The binder covers a strand-rich face of the target, bordered by loops and a short stretch of helix, where greasy patches, polar side chains and positive charge lie close together. The target is ferroxidase from Panagrolaimus, possibly one domain of it, and the binder is an antibody Fv. Structures and binding effects here are all model predictions, not experimental findings. Numbering runs sequentially along each chain; H: and L: mark the binder's heavy and light chains, and target residues carry no prefix.

Target sequence: MLASLRPMCSQWSLFLKRSSCQITTFNQNDYERVAEDTLEHLYDYLDQLPEQVDVEPEYDCSYAMGVFTAKISNKVGTYVINKQSPNRQIWLSSPYSGPKRYDFIDKKWIYSHDNVSMHSLLQKEFEKIFGNDKIRIIQLEKDLAKRV

Starting binder sequences: VH: QVQLQQSDAELVKPGASVKISCKASGYDFTHHDMHWAKQKPEQGLEWIGYIDTSDGETKYNEKFKGKATLTADKSSSTAYMQLNSLTSEDSAVYFCKREGFDHWGQGTTLTVSS VL: DIQMTQSPASLSVSVGETVTITCRASENIDNNLAWYQQKQGKSPQLLVYAAFVLKDGVPSRFSGSGSGTQYSLKINSLQSEDFGSYYCQHDLNRTETFGGGTRLEIK

A model of the two together, with the target as the first chain:
């Protein structure tokens, strides 16, 4: 609600007191805060990634007008992550796994077709691209969960 | 390499039905909706509907409800569109496309002629 | 459903000219808009998505712009291979509505 979306729908709440969970909603204002927080932290981390791993000269990140882009290399291509505010979703266009639309469920951005979070997918794909010891995208998800 | 391979062109009589196939390869078929579109000669594209290939849920453009039926077979990674009660207005090129922007089938030409 | 109005329906122009094609949505689509080029007898090919992101490999003479309900595709210094049809498309609510198209013909 304020800055956090509170995990007030714990297992016991879903079992015994569903009505009490209904007073806490994920509205458009909550979406805007969480989506913006998500993309800003991805941008900050990925823009600084060259300090931790070797990247190709064309590596470039930007975030503007609700659209995050990360050009990895000419060979790999470009990741695009954008807000779909009318749907309260985030859309990912991955050069490897294709498009996925994410809903914010239980403090994570989840793709309903496979139940894998956006951060988990990005972690796995970036580990494949750069080698796995230094990629910490999944930590951004854990940190987001603490703020919401 | 994502590829969507559609079935061959069809020539059919008015009143008949046709079933157009779209075989997907190069990705997990159940992870992306399959969309269909119609394009009449020298006209624009019309969205027909989608099928959620994981559970069979469909959504149709209202214009095509009753005309089109979308199905999918997970075991063969193939989506299908059946068109019923064909008339000359159904003569068109029909495309399947994967959810997103980049991957279209080659198109299937349907000609409805007496 | 969200309606997409595209203009002009056709243009006759010469190589080297600059062209702008516009697309209006009946409600806010918040940059969830793609532009396609289609050659006769071929499937549509993506040029731009998220209103202004060029697909990898698309020449920089193409650019997308706009916000809210109003969007444009600009083609600078037209080349002979740019003639064909152009479509806008939104992808909200798991639906895909196309604009009416613009036929770009050589003068």
């Amino acid at each position: 609600m304020l800055a956090s979306l509170r995990p007030m729908c714990s297992q016991w709440s879903l079992f015994l007191k569903r009505s009490s969970c209904q007073i806490t909603t994920f509205n458009q204002n909550d979406y805007e805060r969480v989506a913006e927080d998500t993309l800003e932290h991805l941008y900050d981390y990925l823009d600084q990634l060259p300090e931790q791993v070797d990247v190709e000269p064309e590596y470039d990140c930007s975030y503007a007008m609700g659209v995050f882009t990360a050009k990895i290399s000419n060979k790999v291509g470009t990741y695009v992550i954008n807000k779909q505010s009318p749907n309260r979703q985030i859309w990912l266009s991955s050069p490897y796994s294709g498009p996925k639309r994410y809903d914010f469920i239980d403090k994570k951005w989840i793709y309903s077709h496979d139940n894998v979070s956006m951060h988990s997918l990005l972690q796995k794909e970036f580990e494949k691209i750069f080698g796995n010891d230094k990629i910490r995208i999944i930590q951004l998800e854990k940190d987001l969960a603490k703020r919401v | 390499q994502v590829q969507l391979q559609q079935s061959d062109a069809e020539l059919v009589k008015p009143g008949a039905s046709v079933k157009i196939s779209c075989k997907a390869s190069g990705y997990d078929f159940t992870h992306h909706d399959m969309h269909w579109a119609k394009q009449k000669p020298e006209q624009g594209l019309e969205w027909i509907g989608y099928i959620d290939t994981s559970d069979g849920e469909t959504k149709y453009n209202e214009k095509f409800k009753g005309k089109a039926t979308l199905t999918a077979d997970k075991s063969s990674s193939t989506a299908y569109m059946q068109l019923n009660s064909l008339t000359s207005e159904d003569s068109a090129v029909y495309f399947c496309k994967r959810e997103g922007f980049d991957h279209w089938g080659q198109g299937t030409t349907l000609t409805v002629s007496s | 459903d969200i309606q997409m109005t595209q203009s002009p329906a056709s243009l006759s122009v010469s190589v080297g000219e600059t062209v702008t094609i516009t697309c209006r949505a009946s409600e806010n689509i918040d940059n969830n808009l793609a532009w396609y080029q289609q050659k006769q007898g071929k499937s549509p090919q993506l040029l731009v998505y998220a209103a202004f992101v060029l697909k990898d490999g698309v020449p920089s003479r193409f650019s997308g712009s706009g916000s809210g309900t109003q969007y444009s595709l600009k083609i600078n210094s037209l080349q002979s291979e740019d003639f064909g049809s152009y479509y806008c498309q939104h992808d909200l609510n798991r639906t895909e509505t196309f604009g009416g198209g613009t036929r770009l013909e050589i003068k």

In the starting design, the heavy chain sits over the R101 side of the site. H:D33 and H:E99 form salt bridges with R101, H:E99 and H:F101 rest on W91, and H:H31 and H:H32 touch the neighboring loops. The light chain covers the rest: L:F52, L:V53, L:A50 and L:Y49 lie on a greasy strip around M65, V67 and V80, while L:N32, L:D91 and L:L92 meet N82, Q84, P86 and N87. This is the first working design.

The first variant carries three edits, H:F101->Y, L:N31->D and L:D91->H. Predicted binding is greatly reduced, and the working design stays. Before the edits, H:F101 lies on W91, L:D91 hydrogen-bonds to Q84, and L:N31 only grazes M65. Afterward the model settles on no reliable arrangement, so the new contacts can't be read. Losing the acid that faces Q84 may contribute, but the three edits can't be separated.

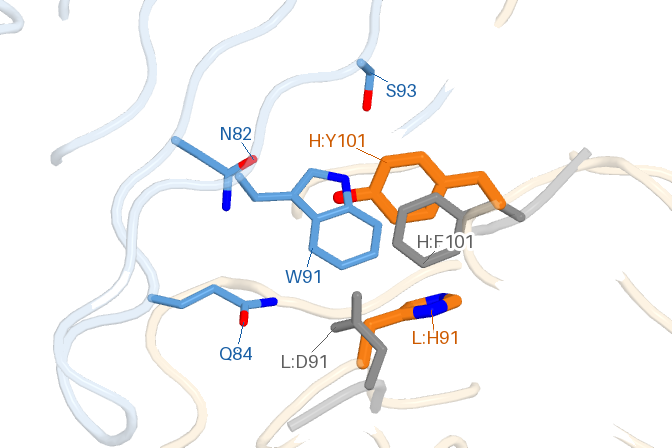
Close-up of H:F101->Y and L:D91->H, laid onto the earlier design's pose, with the old side chains gray, the new ones orange and target residues N82, Q84, W91 and S93 blue. Each close-up shows one of several predicted models, with close polar atoms joined by dashes; the text goes by what most predictions agree on, which may be fewer bonds.

Next come H:T30->A, H:G100->N and L:V53->I together. The variant is predicted to be strongly harmful and is dropped. In the working design H:T30 brushes H113, H:G100 sits lightly against W91 and P99, and L:V53 lies on T69 and V80. The prediction again lacks a dependable pose. L:V53->I is a mild, greasy-for-greasy swap, so the larger change at H:G100 is perhaps the likelier problem, though this variant can't show it.

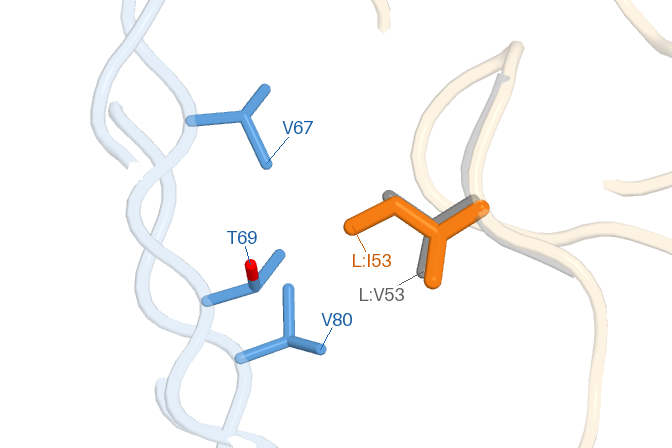
Close-up of L:V53->I, laid onto the earlier design's pose, with target residues V67, T69 and V80.

A single edit follows at the same heavy-chain glycine, H:G100->V. Predicted affinity decreases sharply, and the working design is unchanged. This glycine, in CDR-H3, has only light contact with W91 and P99, and with valine there the model no longer places the binder with confidence. The likely reason is size: a spot that holds a glycine close to the target may have no room for a branched side chain.

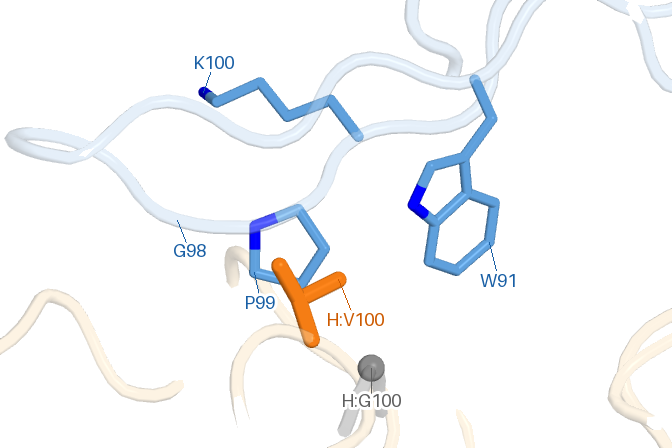
Close-up of H:G100->V, laid onto the earlier design's pose, with target residues W91, G98, P99 and K100.

The next variant pairs H:E99->H with L:Y49->A. It is predicted to weaken binding severely, so neither edit is kept. H:E99 starts with a salt bridge to R101 and also rests on W91; L:Y49 lies on V80. No trustworthy pose comes back to show what replaces them. Histidine lacks glutamate's negative charge, a plausible loss opposite R101, but trimming the tyrosine to alanine also removes greasy surface, and the two effects stay tangled.

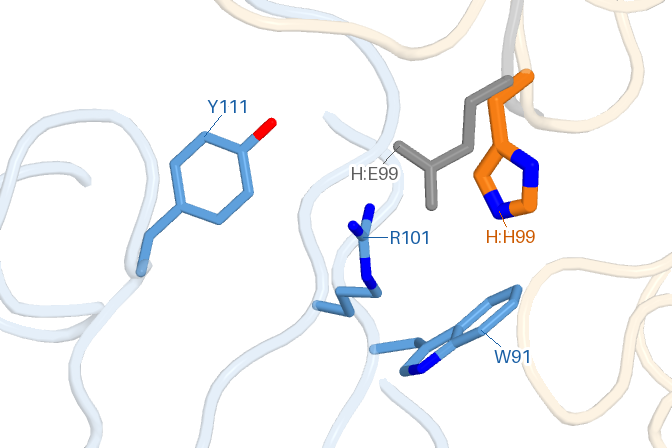
Close-up of H:E99->H with target residues W91, R101 and Y111.

Two light-chain edits come next, L:D56->V and L:L92->T. Predicted binding is reduced, plainly rather than drastically, and the working design stands. L:D56 hydrogen-bonds to T78, through both its side chain and its backbone; valine there only skims N74 and G77. L:L92 covers Q84, P86 and N87, whereas threonine keeps only P86. Elsewhere L:N31 gains contact with V67, but H:E99 leaves W91, L:D30 leaves P86 and L:A50 leaves V67. Either edit could be costly, the first by giving up a polar partner for T78.

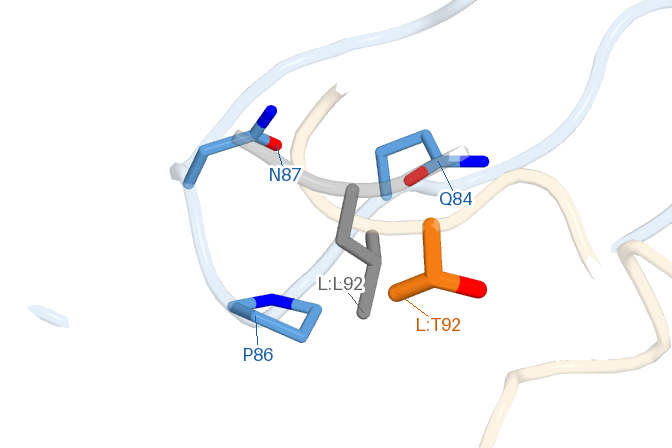
Close-up of L:L92->T with target residues Q84, P86 and N87.

Now L:L92->T is tried alone. It too is predicted to weaken binding by a plain margin, and the leucine stays. Threonine again holds P86 and loses Q84 and N87. L:D91 gains a backbone hydrogen bond to Q84, while H:H32 loses its hydrogen bond to the backbone of S97, H:E99 its contact with W91 and L:D30 its contact with P86. A smaller, more polar side chain probably covers this patch less well. The edit is unfavorable by itself, so it may account for some of the previous loss; the share due to L:D56->V remains unknown.

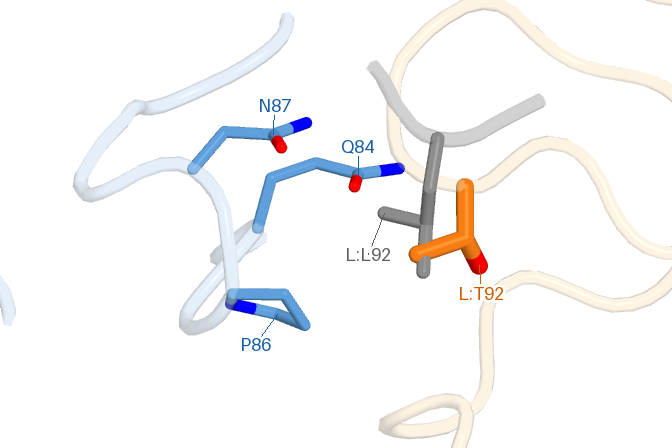
Close-up of L:L92->T, made alone, with target residues Q84, P86 and N87.

The next variant joins H:S54->K in CDR-H2 to L:N31->T in CDR-L1. Predicted binding is improved, and both edits enter the working design. H:S54 has no lasting contact with the target; H:K54 lies against H113 and hydrogen-bonds to its backbone. L:T31 still touches the target only lightly, at M65 and V67. The lysine's longer reach offers the clearer explanation, though the pair was never split.

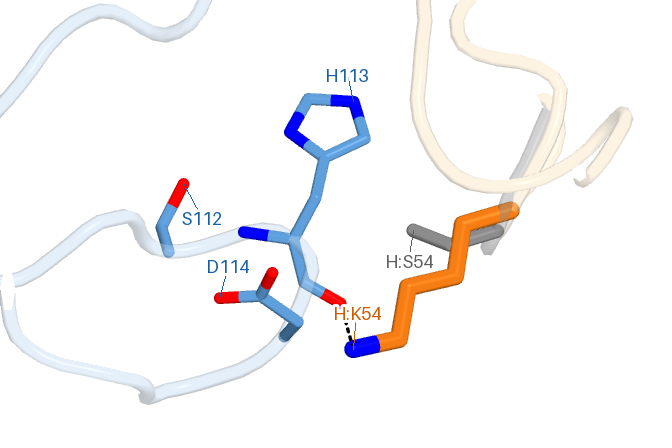
Close-up of H:S54->K with target residues S112, H113 and D114.

L:F52->V is tested on its own. Predicted binding is essentially unchanged, and the working design keeps phenylalanine. L:F52 covers M65 and V67, while the smaller valine only grazes V67. L:D30 gains a hydrogen bond to the backbone of S85, which may offset some of the lost greasy contact. Valine is still hydrophobic, so it seems to be tolerated here.

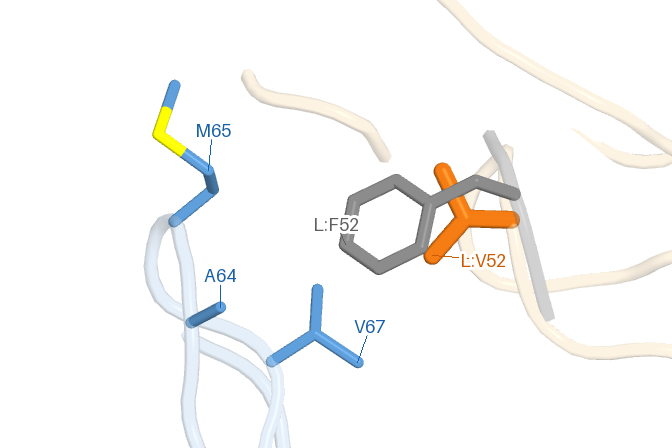
Close-up of L:F52->V with target residues A64, M65 and V67.

Three edits arrive together: H:H31->Q, L:D30->G and L:D91->E. The variant is predicted to strengthen binding, and all three are carried forward. H:Q31 keeps the backbone hydrogen bond to Y111 and the contact with D114, and adds a hydrogen bond to K100. L:G30 gives up the hydrogen bond to S85. L:E91 meets Q84 through its backbone and lies against W91. L:T31 now contacts V67 and hydrogen-bonds to N82, and L:I29 gains a backbone hydrogen bond to Q84; in exchange, H:F101 leaves W91, L:N32 loses its hydrogen bond to Q84 and L:L92 its contact there. The new polar contact with K100 is a reasonable contributor, but no single edit can claim the gain.

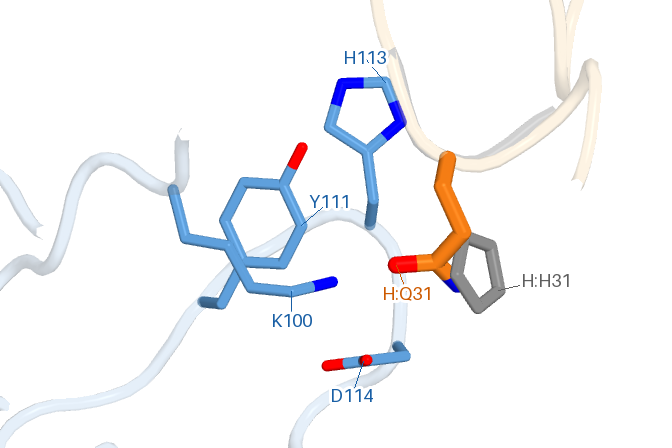
Close-up of H:H31->Q with target residues K100, Y111, H113 and D114.

H:D52->T comes next, in CDR-H2. Predicted affinity decreases plainly, and the aspartate is retained. Both side chains touch H113 only lightly, so the direct contact says little. Around them, H:D33 loses its salt bridge with R101, H:K54 its contact with H113 and L:N32 its hydrogen bond to N82, while L:E91 gains a salt bridge with R101. Removing a negative charge near H113, which can carry positive charge, may be what matters.

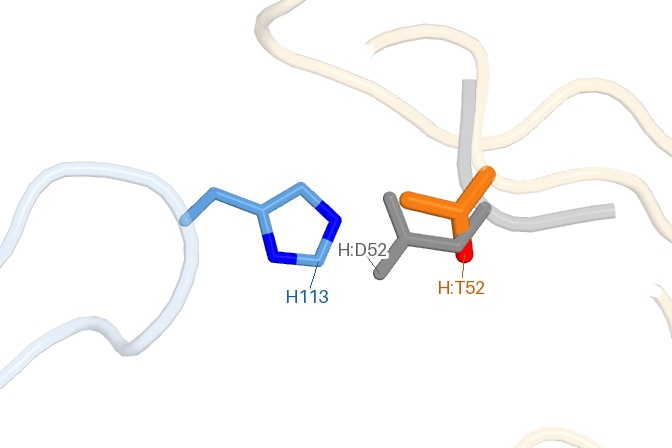
Close-up of H:D52->T with target residue H113.

Another triple follows: H:R98->S, L:F52->S and L:L92->Y. It is predicted to be very harmful, and the working design stays. H:R98 had only a glancing touch on G98 and P99, which serine loses. L:Y92 keeps the contacts with P86 and N87, but L:S52 leaves M65 and V67 entirely. H:F101 gains G98 and L:E91 a salt bridge with R101; L:I29 and L:T31 lose hydrogen bonds to the K83–Q84 stretch. Small, polar serine is a poor match for the greasy M65–V67 patch, which may explain part of the drop, but the edits aren't separated.

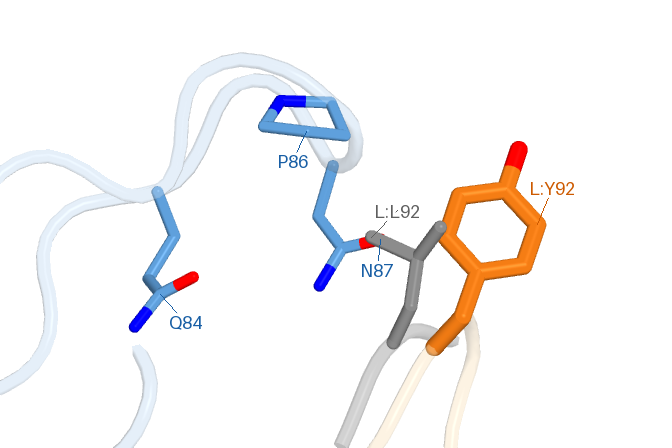
Close-up of L:L92->Y with target residues Q84, P86 and N87.

L:T31->Y is made alone. It is predicted to be harmless, with no real gain, and threonine remains. L:T31 touches V67, hydrogen-bonds to N82 and to the backbone of K83, and makes a backbone hydrogen bond to Q84. Tyrosine keeps the Q84 bond, swaps the other two for one to the backbone of M65, and spreads over M65, V67 and N82. Added aromatic surface and lost polar contacts may roughly balance.

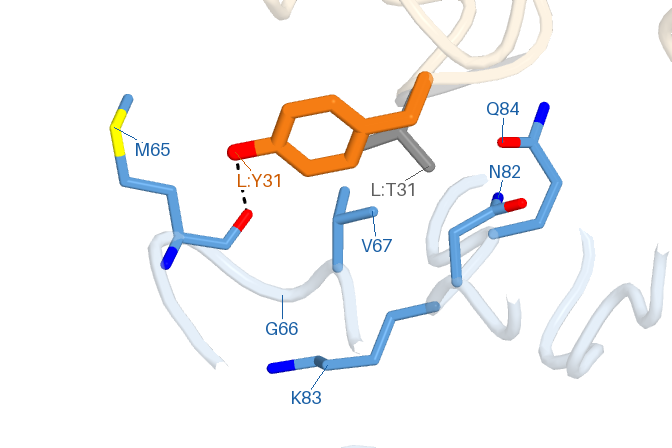
Close-up of L:T31->Y with target residues M65, G66, V67, N82, K83 and Q84.

L:L33->V alters a CDR-L1 residue with no lasting target contact before or after. Predicted binding is improved, and the edit is carried forward. The one recorded gain is L:L92 resting on Q84 again. That small shift doesn't explain the result on its own.

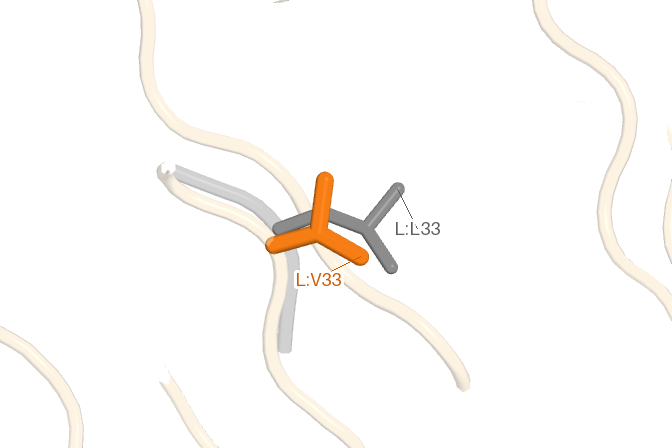
Close-up of L:L33->V, with no target residue close enough to be drawn.

H:F101->H and L:N32->F are tried together. Predicted binding falls steeply, and neither edit is kept. L:N32 hydrogen-bonds to N82, makes a backbone hydrogen bond to Q84 and lies on Q84 and W91. In the variant the whole pose changes: L:F32 sits on the target's W91, L92, P99, K100 and R101, and H:H101 only brushes G98 and P99. Phenylalanine's side chain can't replace asparagine's hydrogen bond, a possible factor, but H:F101->H may matter as well.

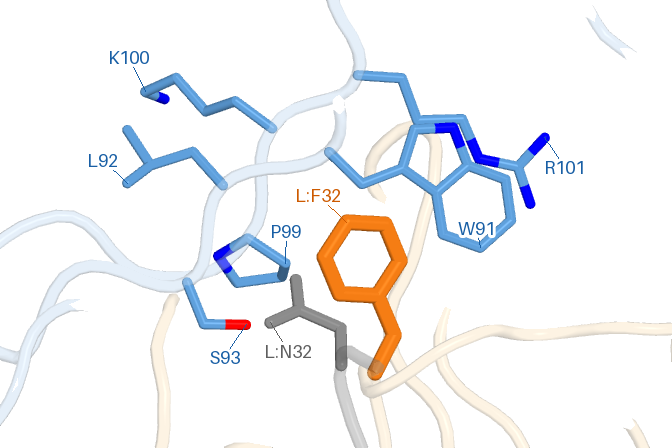
Close-up of L:N32->F, with the old binder laid onto the new pose and target residues W91, L92, S93, P99, K100 and R101.

The next pair is L:D56->S with L:R94->K. It is predicted to weaken binding greatly, and the working design stands. L:S56 loses the hydrogen bond to T78. L:R94 lies along R101 despite their like charges, while L:K94 makes no lasting contact. H:D33 also loses its salt bridge with R101, H:E99 leaves W91 and H:Q31 leaves D114; L:E91 gains a salt bridge with R101, and L:N93 a backbone hydrogen bond to N87. Lysine keeps arginine's charge, so charge alone doesn't explain any loss at L:R94.

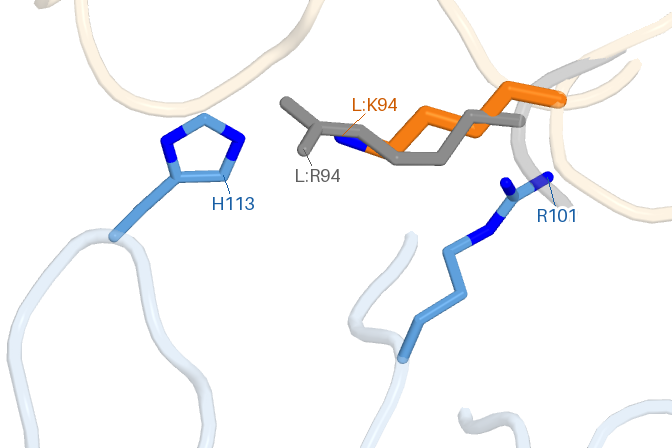
Close-up of L:R94->K with target residues R101 and H113.

L:E96->L changes a CDR-L3 residue that has no lasting target contact in either form. It is predicted to be helpful, and leucine joins the working design. L:E91 and L:N93 gain hydrogen bonds to N87, the latter through its backbone, but H:H32 loses S97 and G98, and L:D56 loses T78. With gains and losses this mixed, the contacts leave the improvement unexplained.

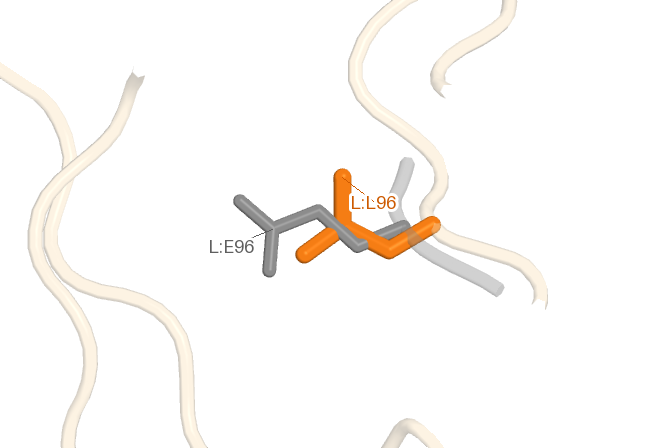
Close-up of L:E96->L, with no target residue close enough to be drawn.

H:D52->Y returns to CDR-H2. Predicted binding is plainly reduced, and aspartate stays. H:D52 now hydrogen-bonds to H113 and lies against it; tyrosine still covers H113 but bonds to its backbone instead. H:K54 loses its contact with H113, H:E99 its contact with R101 and L:E91 its hydrogen bond to N87, while H:H32 regains the S97 backbone and L:L92 regains N87. As with threonine, the negative charge is gone, which may be the shared fault.

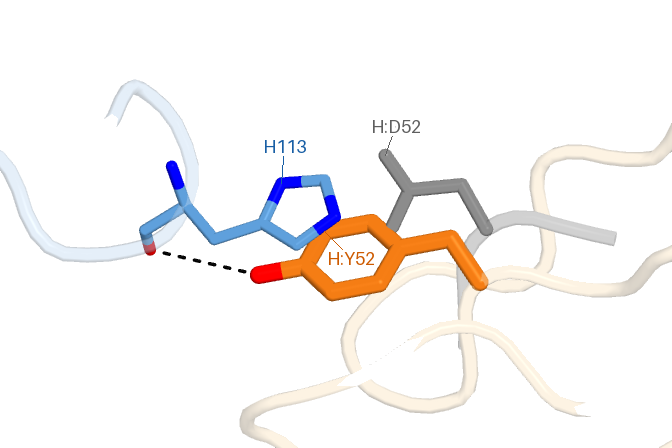
Close-up of H:D52->Y with target residue H113.

The best design overall is therefore the one holding H:Q31, H:K54, L:G30, L:T31, L:V33, L:E91 and L:L96. Its predicted binding is far stronger than that of the start.

Final binder sequences: VH: QVQLQQSDAELVKPGASVKISCKASGYDFTQHDMHWAKQKPEQGLEWIGYIDTKDGETKYNEKFKGKATLTADKSSSTAYMQLNSLTSEDSAVYFCKREGFDHWGQGTTLTVSS VL: DIQMTQSPASLSVSVGETVTITCRASENIGTNVAWYQQKQGKSPQLLVYAAFVLKDGVPSRFSGSGSGTQYSLKINSLQSEDFGSYYCQHELNRTLTFGGGTRLEIK

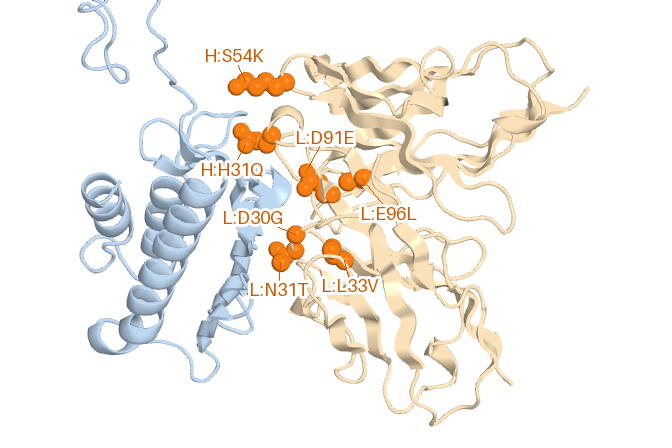
The whole final complex, target pale blue and binder pale orange, with the side chains that differ from the start shown as orange spheres.

The predictions favor a binder that brings negative charge to R101 and H113. H:D33 and H:E99 hold R101, and H:D52 faces H113, where threonine and tyrosine each do worse alone. H:K54 suits the H113 backbone and H:Q31 suits K100, though both arrive in groups. H:G100 is best left as glycine: valine alone is strongly unfavorable, and asparagine appears in a failing group.

On the light chain, L:L92 should stay greasy over P86 and its neighbors, since threonine alone costs predicted binding. Near M65 and V67, L:F52 tolerates valine; serine appears only in a losing group. L:T31 tolerates tyrosine. L:N32 and L:D56 offer polar contacts to N82 and T78 and are safer kept, though their replacements were never tested alone. L:V33 and L:L96 help without touching the target, a reminder that residues behind the interface count too. What to avoid is bulk at H:G100, loss of the acid at H:D52 and a smaller polar side chain at L:L92.